A helical leucine, exposed at both its side chain and its backbone, marks this site on a PIN domain nuclease from Verrucomicrobiota. Every structure and binding effect described here was computed, not measured.

Target sequence: MNLLLDSNTVVWFLEGAPALSDKAANLIESLESRSMVSSVTPWELAVKTGLGKIRLPYRLDEEFDSALESMGFELIPLSRSALERTARLPGHHRDPFDRLLVAEAIEHGATLISPNEVFDHYGVKRVW

Starting nanobody: QVQLVESGGGLVQAGGSLRLSCAASGSLSRIRYMGWYRQAPGKERELVAAISLRKEKTYYADSVKGRFTISRDNAKNTVYLQMNSLKPEDTAVYYCAATRYLFSEGYWGQGTQVTVSS

This is the structural model for those sequences.
């Protein structure tokens, strides 16, 4: 099963945060799951950190990549086809990170792991 | 309950090596990672290395990558931290940890002192 994790899901899974749903945690931990993380996720986390909205116990450079590797998560490259698809998405909301995640989920046939119900408007599968 | 017993700390000159051991006992069914934190005086505790027990994949902090190697003896539920090219900045109390998530709370050893003299 192909999973694409939003940025909050990645952080909450790394830390075992209470906000992480049991359903999401179990699906991510399944040995049959392929968990993917967008290459823009570390950028989104850097923006939130710079705004004082989050504090992370790891650097967003090689330490983040090492954390993903230890969990068997795949950092997926940003493709030009995903960027093009983002431009054509309906205007259900304006968050550029979320719009890219939708495009990447469609491109990879992935289920989004996110509590954000706005994703349901795009016809992508979401689990939480 | 999980009990963790560390060994292998000590005093070493800069450029030297040490090997830490951590033996785990008790119920490990909910544990996914074993690893090492360190805490120097006046600093926050930091995760320096961890190994996934199910996947045997590793995490390293940038400050130790290339110098430290974490490994595991599955038969003995023991993890090792090989510390090479030690620097005075590596001086700290090193704590073994067993956790469900990489950066979560979990079970801790009592710590072992590592001192690197210049």
């Amino acid at each position: 099963m192909n999973l694409l994790l939003d940025s909050n899901t990645v952080v909450w899974f790394l830390e075992g945060a209470p906000a992480l749903s049991d359903k999401a945690a179990n699906l991510i931990e399944s040995l049959e799951s392929r968990s993917m993380v967008s290459s823009v996720t570390p950028w989104e986390l850097a923006v939130k950190t710079g705004l004082g909205k989050i504090r992370l116990p790891y650097r967003l450079d090689e330490e983040f990549d090492s954390a993903l590797e230890s969990m068997g998560f795949e950092l997926i490259p940003l493709s030009r086809s995903a960027l093009e698809r983002t431009a054509r998405l309906p205007g259900h909301h304006r968050d550029p990170f979320d719009r890219l995640l939708v495009a990447e989920a469609i491109e990879h046939g992935a289920t989004l792991i996110s509590p954000n119900e706005v994703f349901d408007h795009y016809g992508v599968k979401r689990v939480w | 309950q999980v009990q963790l017993v560390e060994s292998g700390g000590g005093l070493v000159q800069a450029g030297g090596s040490l090997r830490l051991s951590c033996a785990a006992s008790g119920s490990l069914s909910r544990i996914r990672y074993m690893g090492w934190y360190r805490q120097a005086p006046g600093k926050e505790r930091e995760l320096v290395a961890a190994i996934s027990l199910r996947k045997e994949k590793t995490y390293y902090a940038d400050s130790v990558k290339g110098r430290f190697t974490i490994s595991r003896d599955n038969a003995k539920n023991t993890v090792y931290l090989q510390m090479n090219s030690l620097k005075p900045e590596d001086t700290a109390v090193y704590y073994c940890a067993a956790t469900r998530y990489l950066f979560s709370e979990g079970y801790w050893g009592q710590g072992t002192q590592v001192t690197v003299s210049s």

Numbering runs sequentially along each chain, without an antibody scheme. The binder's CDR3 lay against that leucine, target L14, while CDR2 met the glutamate-rich stretch from target E63 to M71. The starting nanobody was the first working design.

## Trial 1

R54D+Y59P+Y101F+L102S changed residues touching, respectively, target L31, the E63–A67 helix, the F13/G16/L20 patch and L14. Predicted affinity fell steeply, and no reliable pose emerged. Proline may have distorted the binder's strand, and serine offers L14 little nonpolar surface, but neither was tested alone.

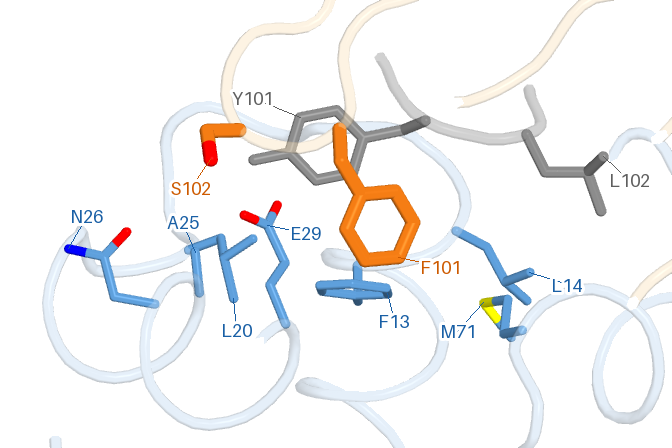
Y101F+L102S laid onto the earlier pose near target F13 and L14, with old side chains gray, new ones orange and target residues blue. Each close-up shows one of several predicted models, with close polar atoms joined by dashes; the text goes by what most predictions agree on, which may be fewer bonds.

## Trial 2

In Y33F+Y101K, the first tyrosine had rested on target S70 and the second on F13, G16 and L20. The variant underperformed badly in silico and could not be placed confidently. Lysine's charge plausibly suited that nonpolar patch poorly.

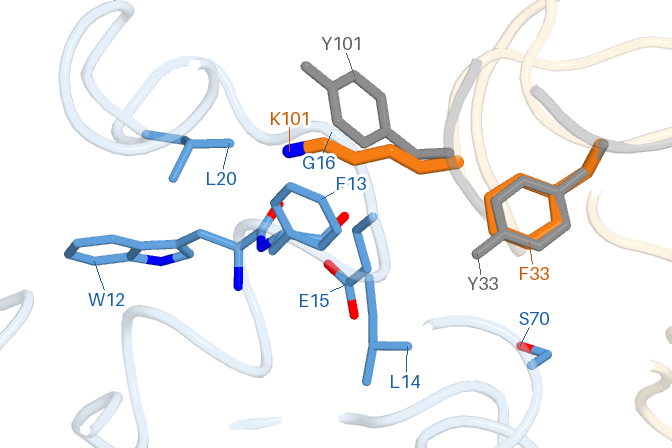
Y101K+Y33F laid onto the earlier pose near target F13, L20 and S70.

## Trial 3

Y33I+R54L+K57L+Y101G replaced side chains lying against target S70, L31, E69/S70 and the F13 patch, in that order. The predicted effect was strongly negative. Binder I33 and L57 reached target M71, but G101 only grazed its patch. Binder E44 lost its salt bridge, and K55 and Y60 their hydrogen bonds, suggesting a shifted fit.

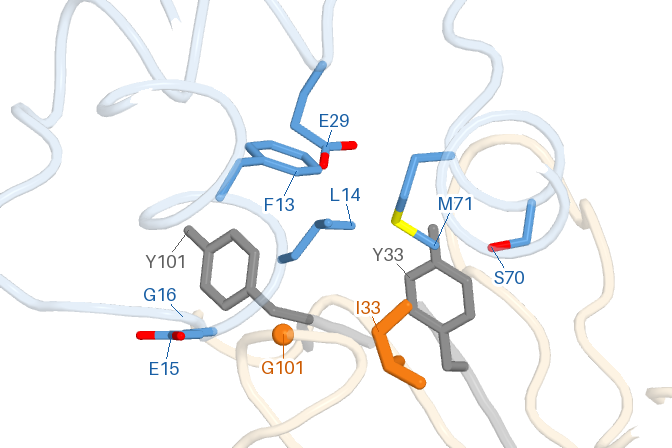
Y101G+Y33I with target F13, L14, S70 and M71.

## Trial 4

S52N+K57L altered CDR2, where the serine had skimmed target S70 and the lysine had lain across E69 and S70. Predicted affinity rose, and this became the working design. Binder N52 hydrogen-bonded to the S70 backbone, while L57 kept the lysine's packing partners. The longer reach of asparagine may have helped, though the two effects were not separated.

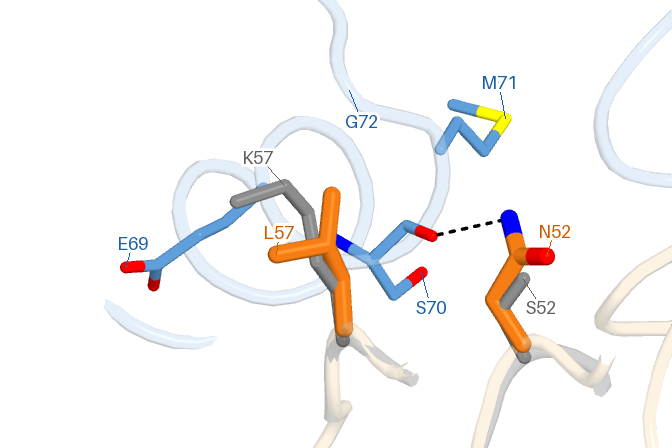
K57L+S52N beside target E69, S70 and M71.

## Trial 5

Y33R+Y59D+R100D+S104L involved the tyrosines on target S70 and E63–A67, an arginine salt-bridged to target E29, and a serine brushing L14–G16. The result was a large fall in predicted affinity, without a dependable pose. Both aspartates would have faced target glutamates, making repulsion a likely contributor.

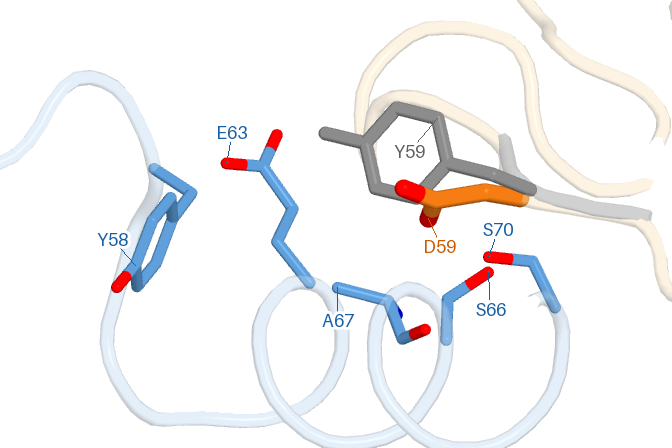
Y59D laid onto the earlier pose near target E63, S66 and A67.

## Trial 6

R100W+S104D again replaced the partner of target E29 and the serine near E15. It heavily underperformed the working design in silico, and its placement was uncertain. Tryptophan cannot form the salt bridge, and aspartate would add negative charge beside E15; either could have hurt.

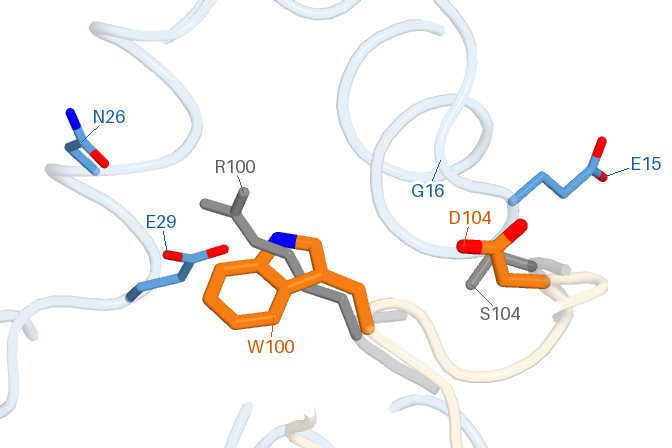
R100W+S104D near target E15, N26 and E29.

## Trial 7

Before L57I+Y101W, the leucine packed against target E69 and S70, and the tyrosine covered the F13 patch while hydrogen-bonding to E29. The predicted effect was sharply negative. No convincing pose was available to explain it, though isoleucine's earlier branching or tryptophan's bulk may have fitted badly.

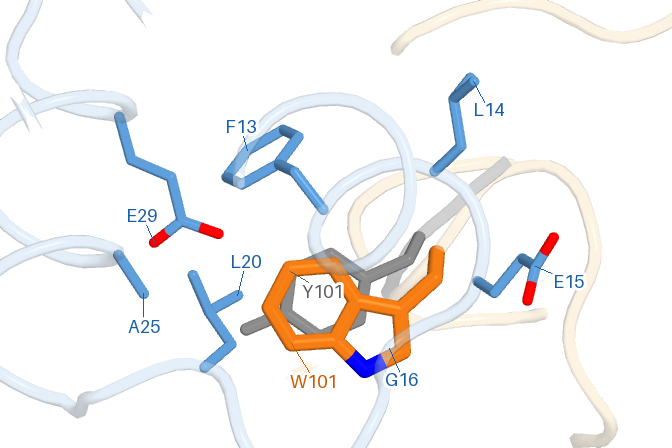
Y101W near target F13, L20 and E29.

## Trial 8

Y33V+K55R+Y101G changed the contacts with target S70, the M71 backbone, and the F13 patch and E29. Predicted affinity held about level, and the working design stayed. Binder V33 packed on target M71, and binder R55 bonded to the backbones of I28 and S30. With binder R32 also reaching F13, these gains perhaps offset the missing ring at 101.

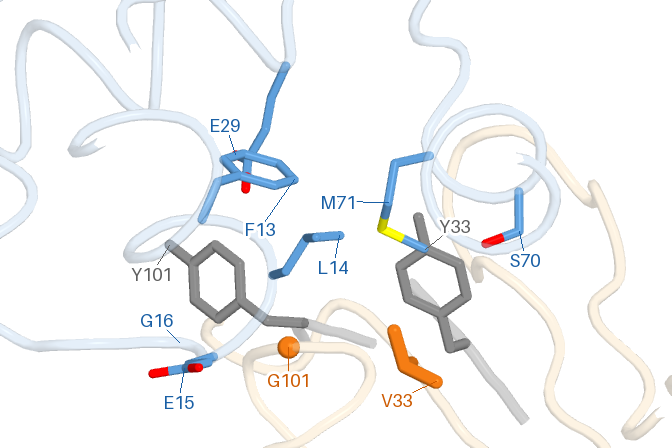
Y101G+Y33V with target F13, E29 and M71.

## Trial 9

In K55R+T58A+E105D, the lysine had hydrogen-bonded to the target M71 backbone, the threonine had grazed S66 and S70, and the glutamate had no stable partner. The variant outperformed the working design in silico and replaced it. Binder R55 kept the bond and added packing on target L31 and M71, while Y33 gained a hydrogen bond to S70. A58 and D105 added no contacts, so arginine's broader end group is a plausible but unisolated cause.

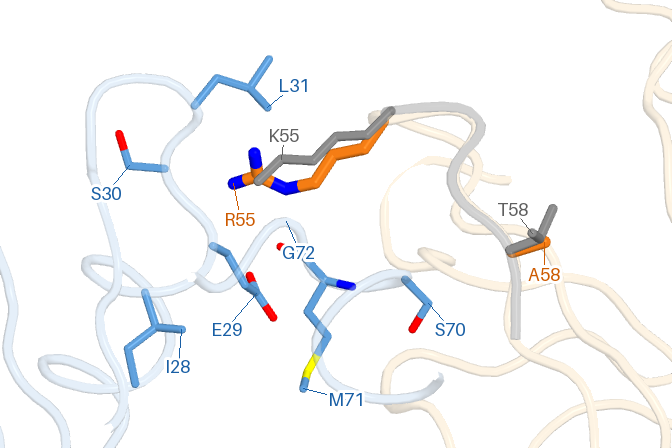
K55R+T58A near target L31, S70 and M71.

## Trial 10

Y33T+L57T+A58T+F103M replaced three residues around target S70, plus the phenylalanine packed against L14, E15, P57 and Y58. Predicted affinity dropped far. Binder M103 kept the backbone bond to L14 but packed only on Y58, suggesting that a flexible chain filled this space less well. T57 bonded to the target S70 backbone, but N52 lost that bond and T33 lost steady contact.

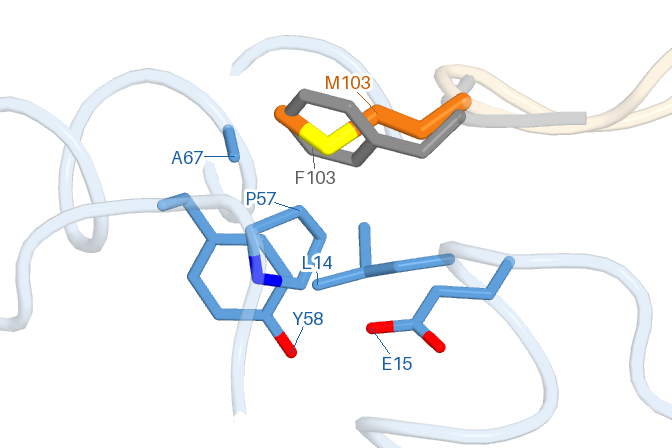
F103M among target L14, E15, P57 and Y58.

## Trial 11

Y101F+S104G concerned the ring on the target's F13 patch and the serine skimming L14 and E15. The predicted effect was roughly neutral, and neither was kept. Binder F101 held the patch and added target A25, although binder Y33 lost its bond to S70. The hydroxyl at 101 appeared dispensable.

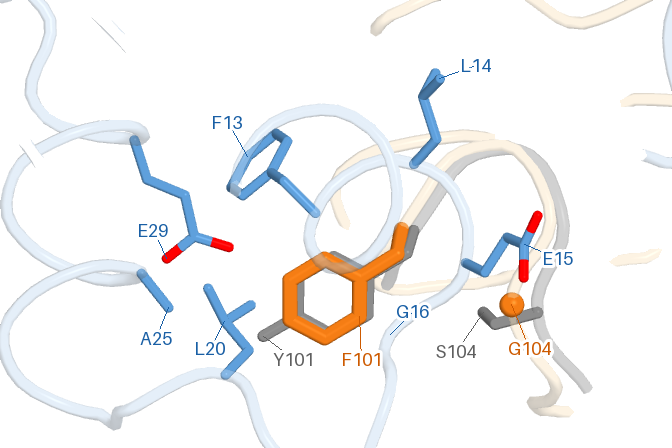
Y101F+S104G with target F13, E15, L20 and A25.

## Trial 12

Y33G+Y59N+F103S removed the rings meeting target S70, the E63–A67 helix and the L14/Y58 surface. In silico it underperformed by a wide margin, with no trustworthy pose. Shrinking all three probably left too little surface to bury.

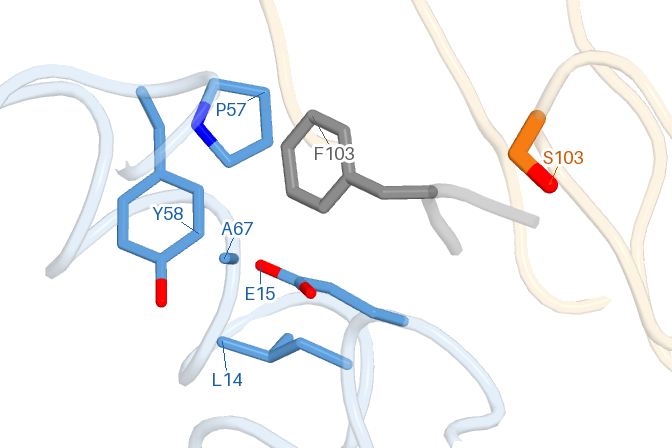
F103S laid onto the earlier pose near target L14, P57 and Y58.

## Trial 13

Y33R+R55Y+F103L changed the binder's contacts with target S70, L31/M71 and L14/Y58, respectively. Predicted affinity fell drastically, and the pose was unresolved. Tyrosine may have been unable to copy arginine's bonding to the target backbone, but the other replacements could equally be responsible.

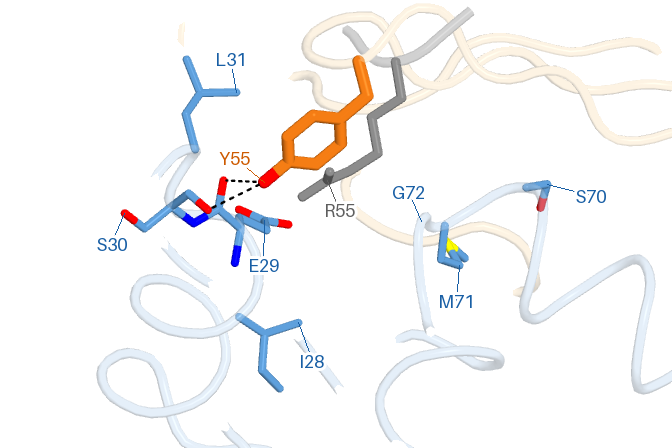
R55Y near target S30, L31 and M71.

## Trial 14

Y59M+R100I replaced the ring on target E63, S66 and A67 and the arginine paired with E29. A large negative effect was predicted. Binder M59 retained the same partners, whereas I100 made no lasting contact and binder R32 also lost its bridge to E29. Leaving that glutamate unpaired was a likely cost.

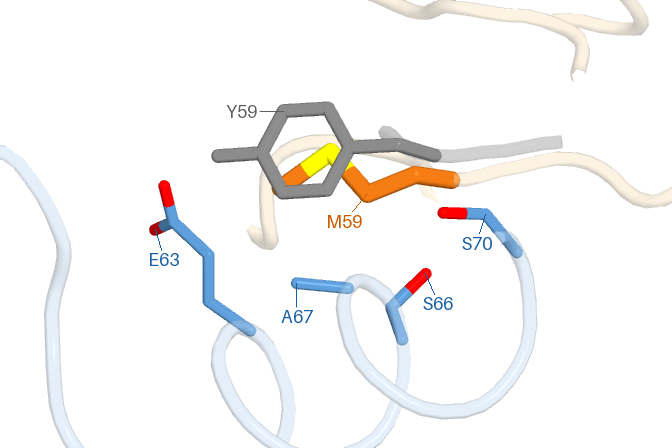
Y59M against target E63, S66 and A67.

## Trial 15

With R54L+S104G, the arginine had packed on target L31 and bonded to the E29 backbone, and the serine had brushed L14 and E15. Predicted affinity was essentially unchanged, so the working design remained. Binder L54 had no steady contact and G104 stayed peripheral, implying that the original side chains contributed little.

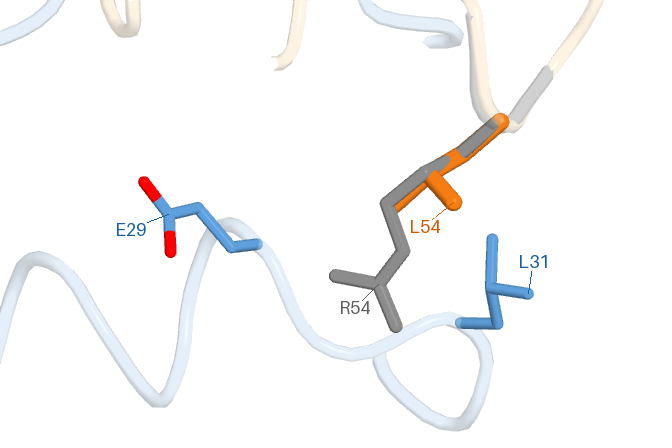
R54L near target E29 and L31.

## Trial 16

L57I+Y101K+F103Y altered packing on target E69/S70, the F13 patch and the L14/Y58 surface. The variant greatly underperformed in silico, yielding no credible pose. Both L57I and Y101K had appeared in earlier steep losses, so the added hydroxyl at 103 could not be judged.

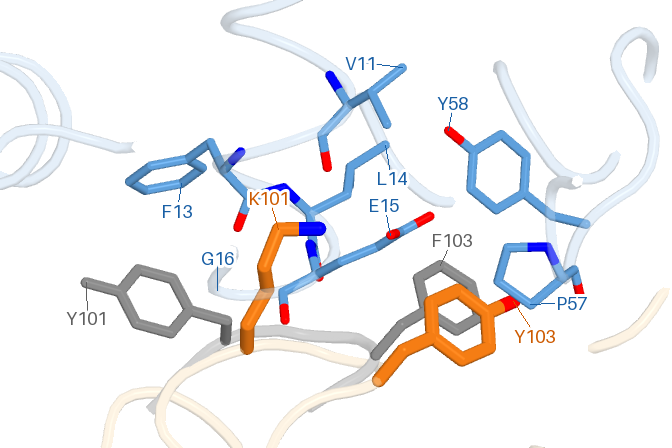
Y101K+F103Y laid onto the earlier pose near target F13, L14 and Y58.

## Trial 17

Y33I+R54L+Y101F+S104G replaced residues meeting target S70, E29/L31, the F13 patch and L14/E15, respectively. The predicted effect was positive, and all four entered the working design. Binder I33, N52 and L102 now packed around target M71, and F101 reached A25. The other three replacements had been neutral in pairs, which points to I33 and fuller burial of the methionine. Y33I had also appeared in the large loss of trial 3, however, so context probably mattered.

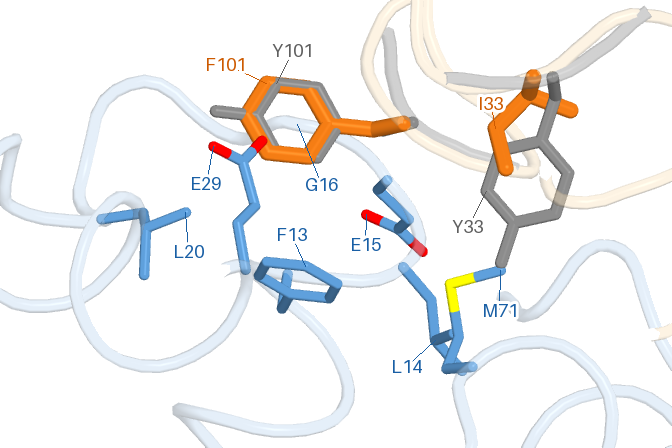
Y101F+Y33I with target F13, L20 and M71.

## Trial 18

L54K+L57F+L102I+F103W changed a marginal contact near target L31, packing on E69/S70, and the two residues whose backbones bonded to L14. Predicted affinity fell markedly. Binder F57 added target G72, but I102 lost its backbone bond and A67 contact, and W103 gave up E15 and P57 while gaining A67. The reshaped side chains may have unseated CDR3.

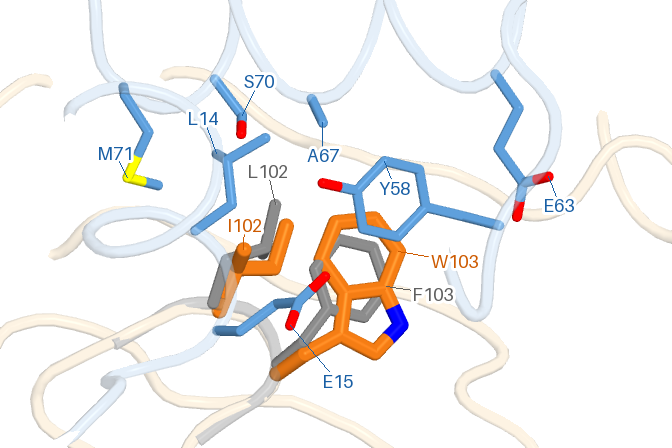
F103W+L102I with target L14, Y58, A67 and M71.

## What the predictions favor

The best design came from trial 17 and far outperformed the start in silico, with a confidently modelled interface. It carried Y33I+S52N+R54L+K55R+K57L+T58A+Y101F+S104G+E105D.

Final nanobody: QVQLVESGGGLVQAGGSLRLSCAASGSLSRIRIMGWYRQAPGKERELVAAINLLRELAYYADSVKGRFTISRDNAKNTVYLQMNSLKPEDTAVYYCAATRFLFGDGYWGQGTQVTVSS

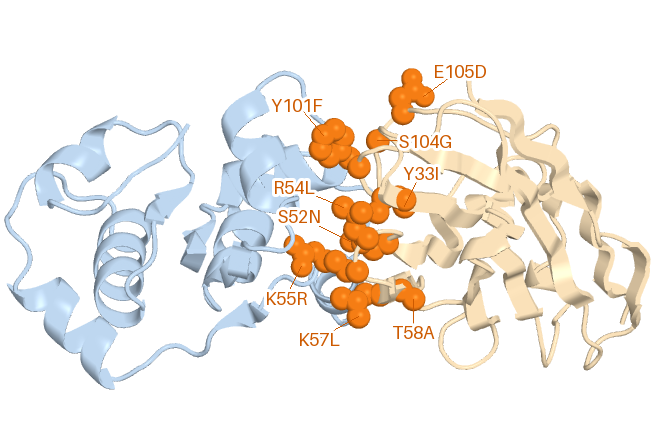
The final complex, with the target pale blue, the binder pale orange and side chains differing from the start as orange spheres.

The predictions favor binder L102 and F103 on target L14, combining nonpolar packing with backbone hydrogen bonds. Every variant changing either lost heavily, though always alongside other replacements. The target's F13 patch suited phenylalanine or tyrosine at 101; glycine was tolerated in one combination, and lysine and tryptophan in none.

Around target S70 and M71, the favored binder residues were a branched nonpolar side chain at 33, asparagine at 52, arginine at 55 and leucine at 57, with Y59 covering S66 and A67. Target E29 favored positive partners, here binder R32 and R100, while the framework's E44 and D62 paired with target R55 and R59. Binder positions 54 and 104 looked more forgiving, accepting leucine and glycine. The predictions argue against acidic side chains facing the target's glutamates, charge on its nonpolar patch, and stripping several interface rings down to small polar residues or glycine.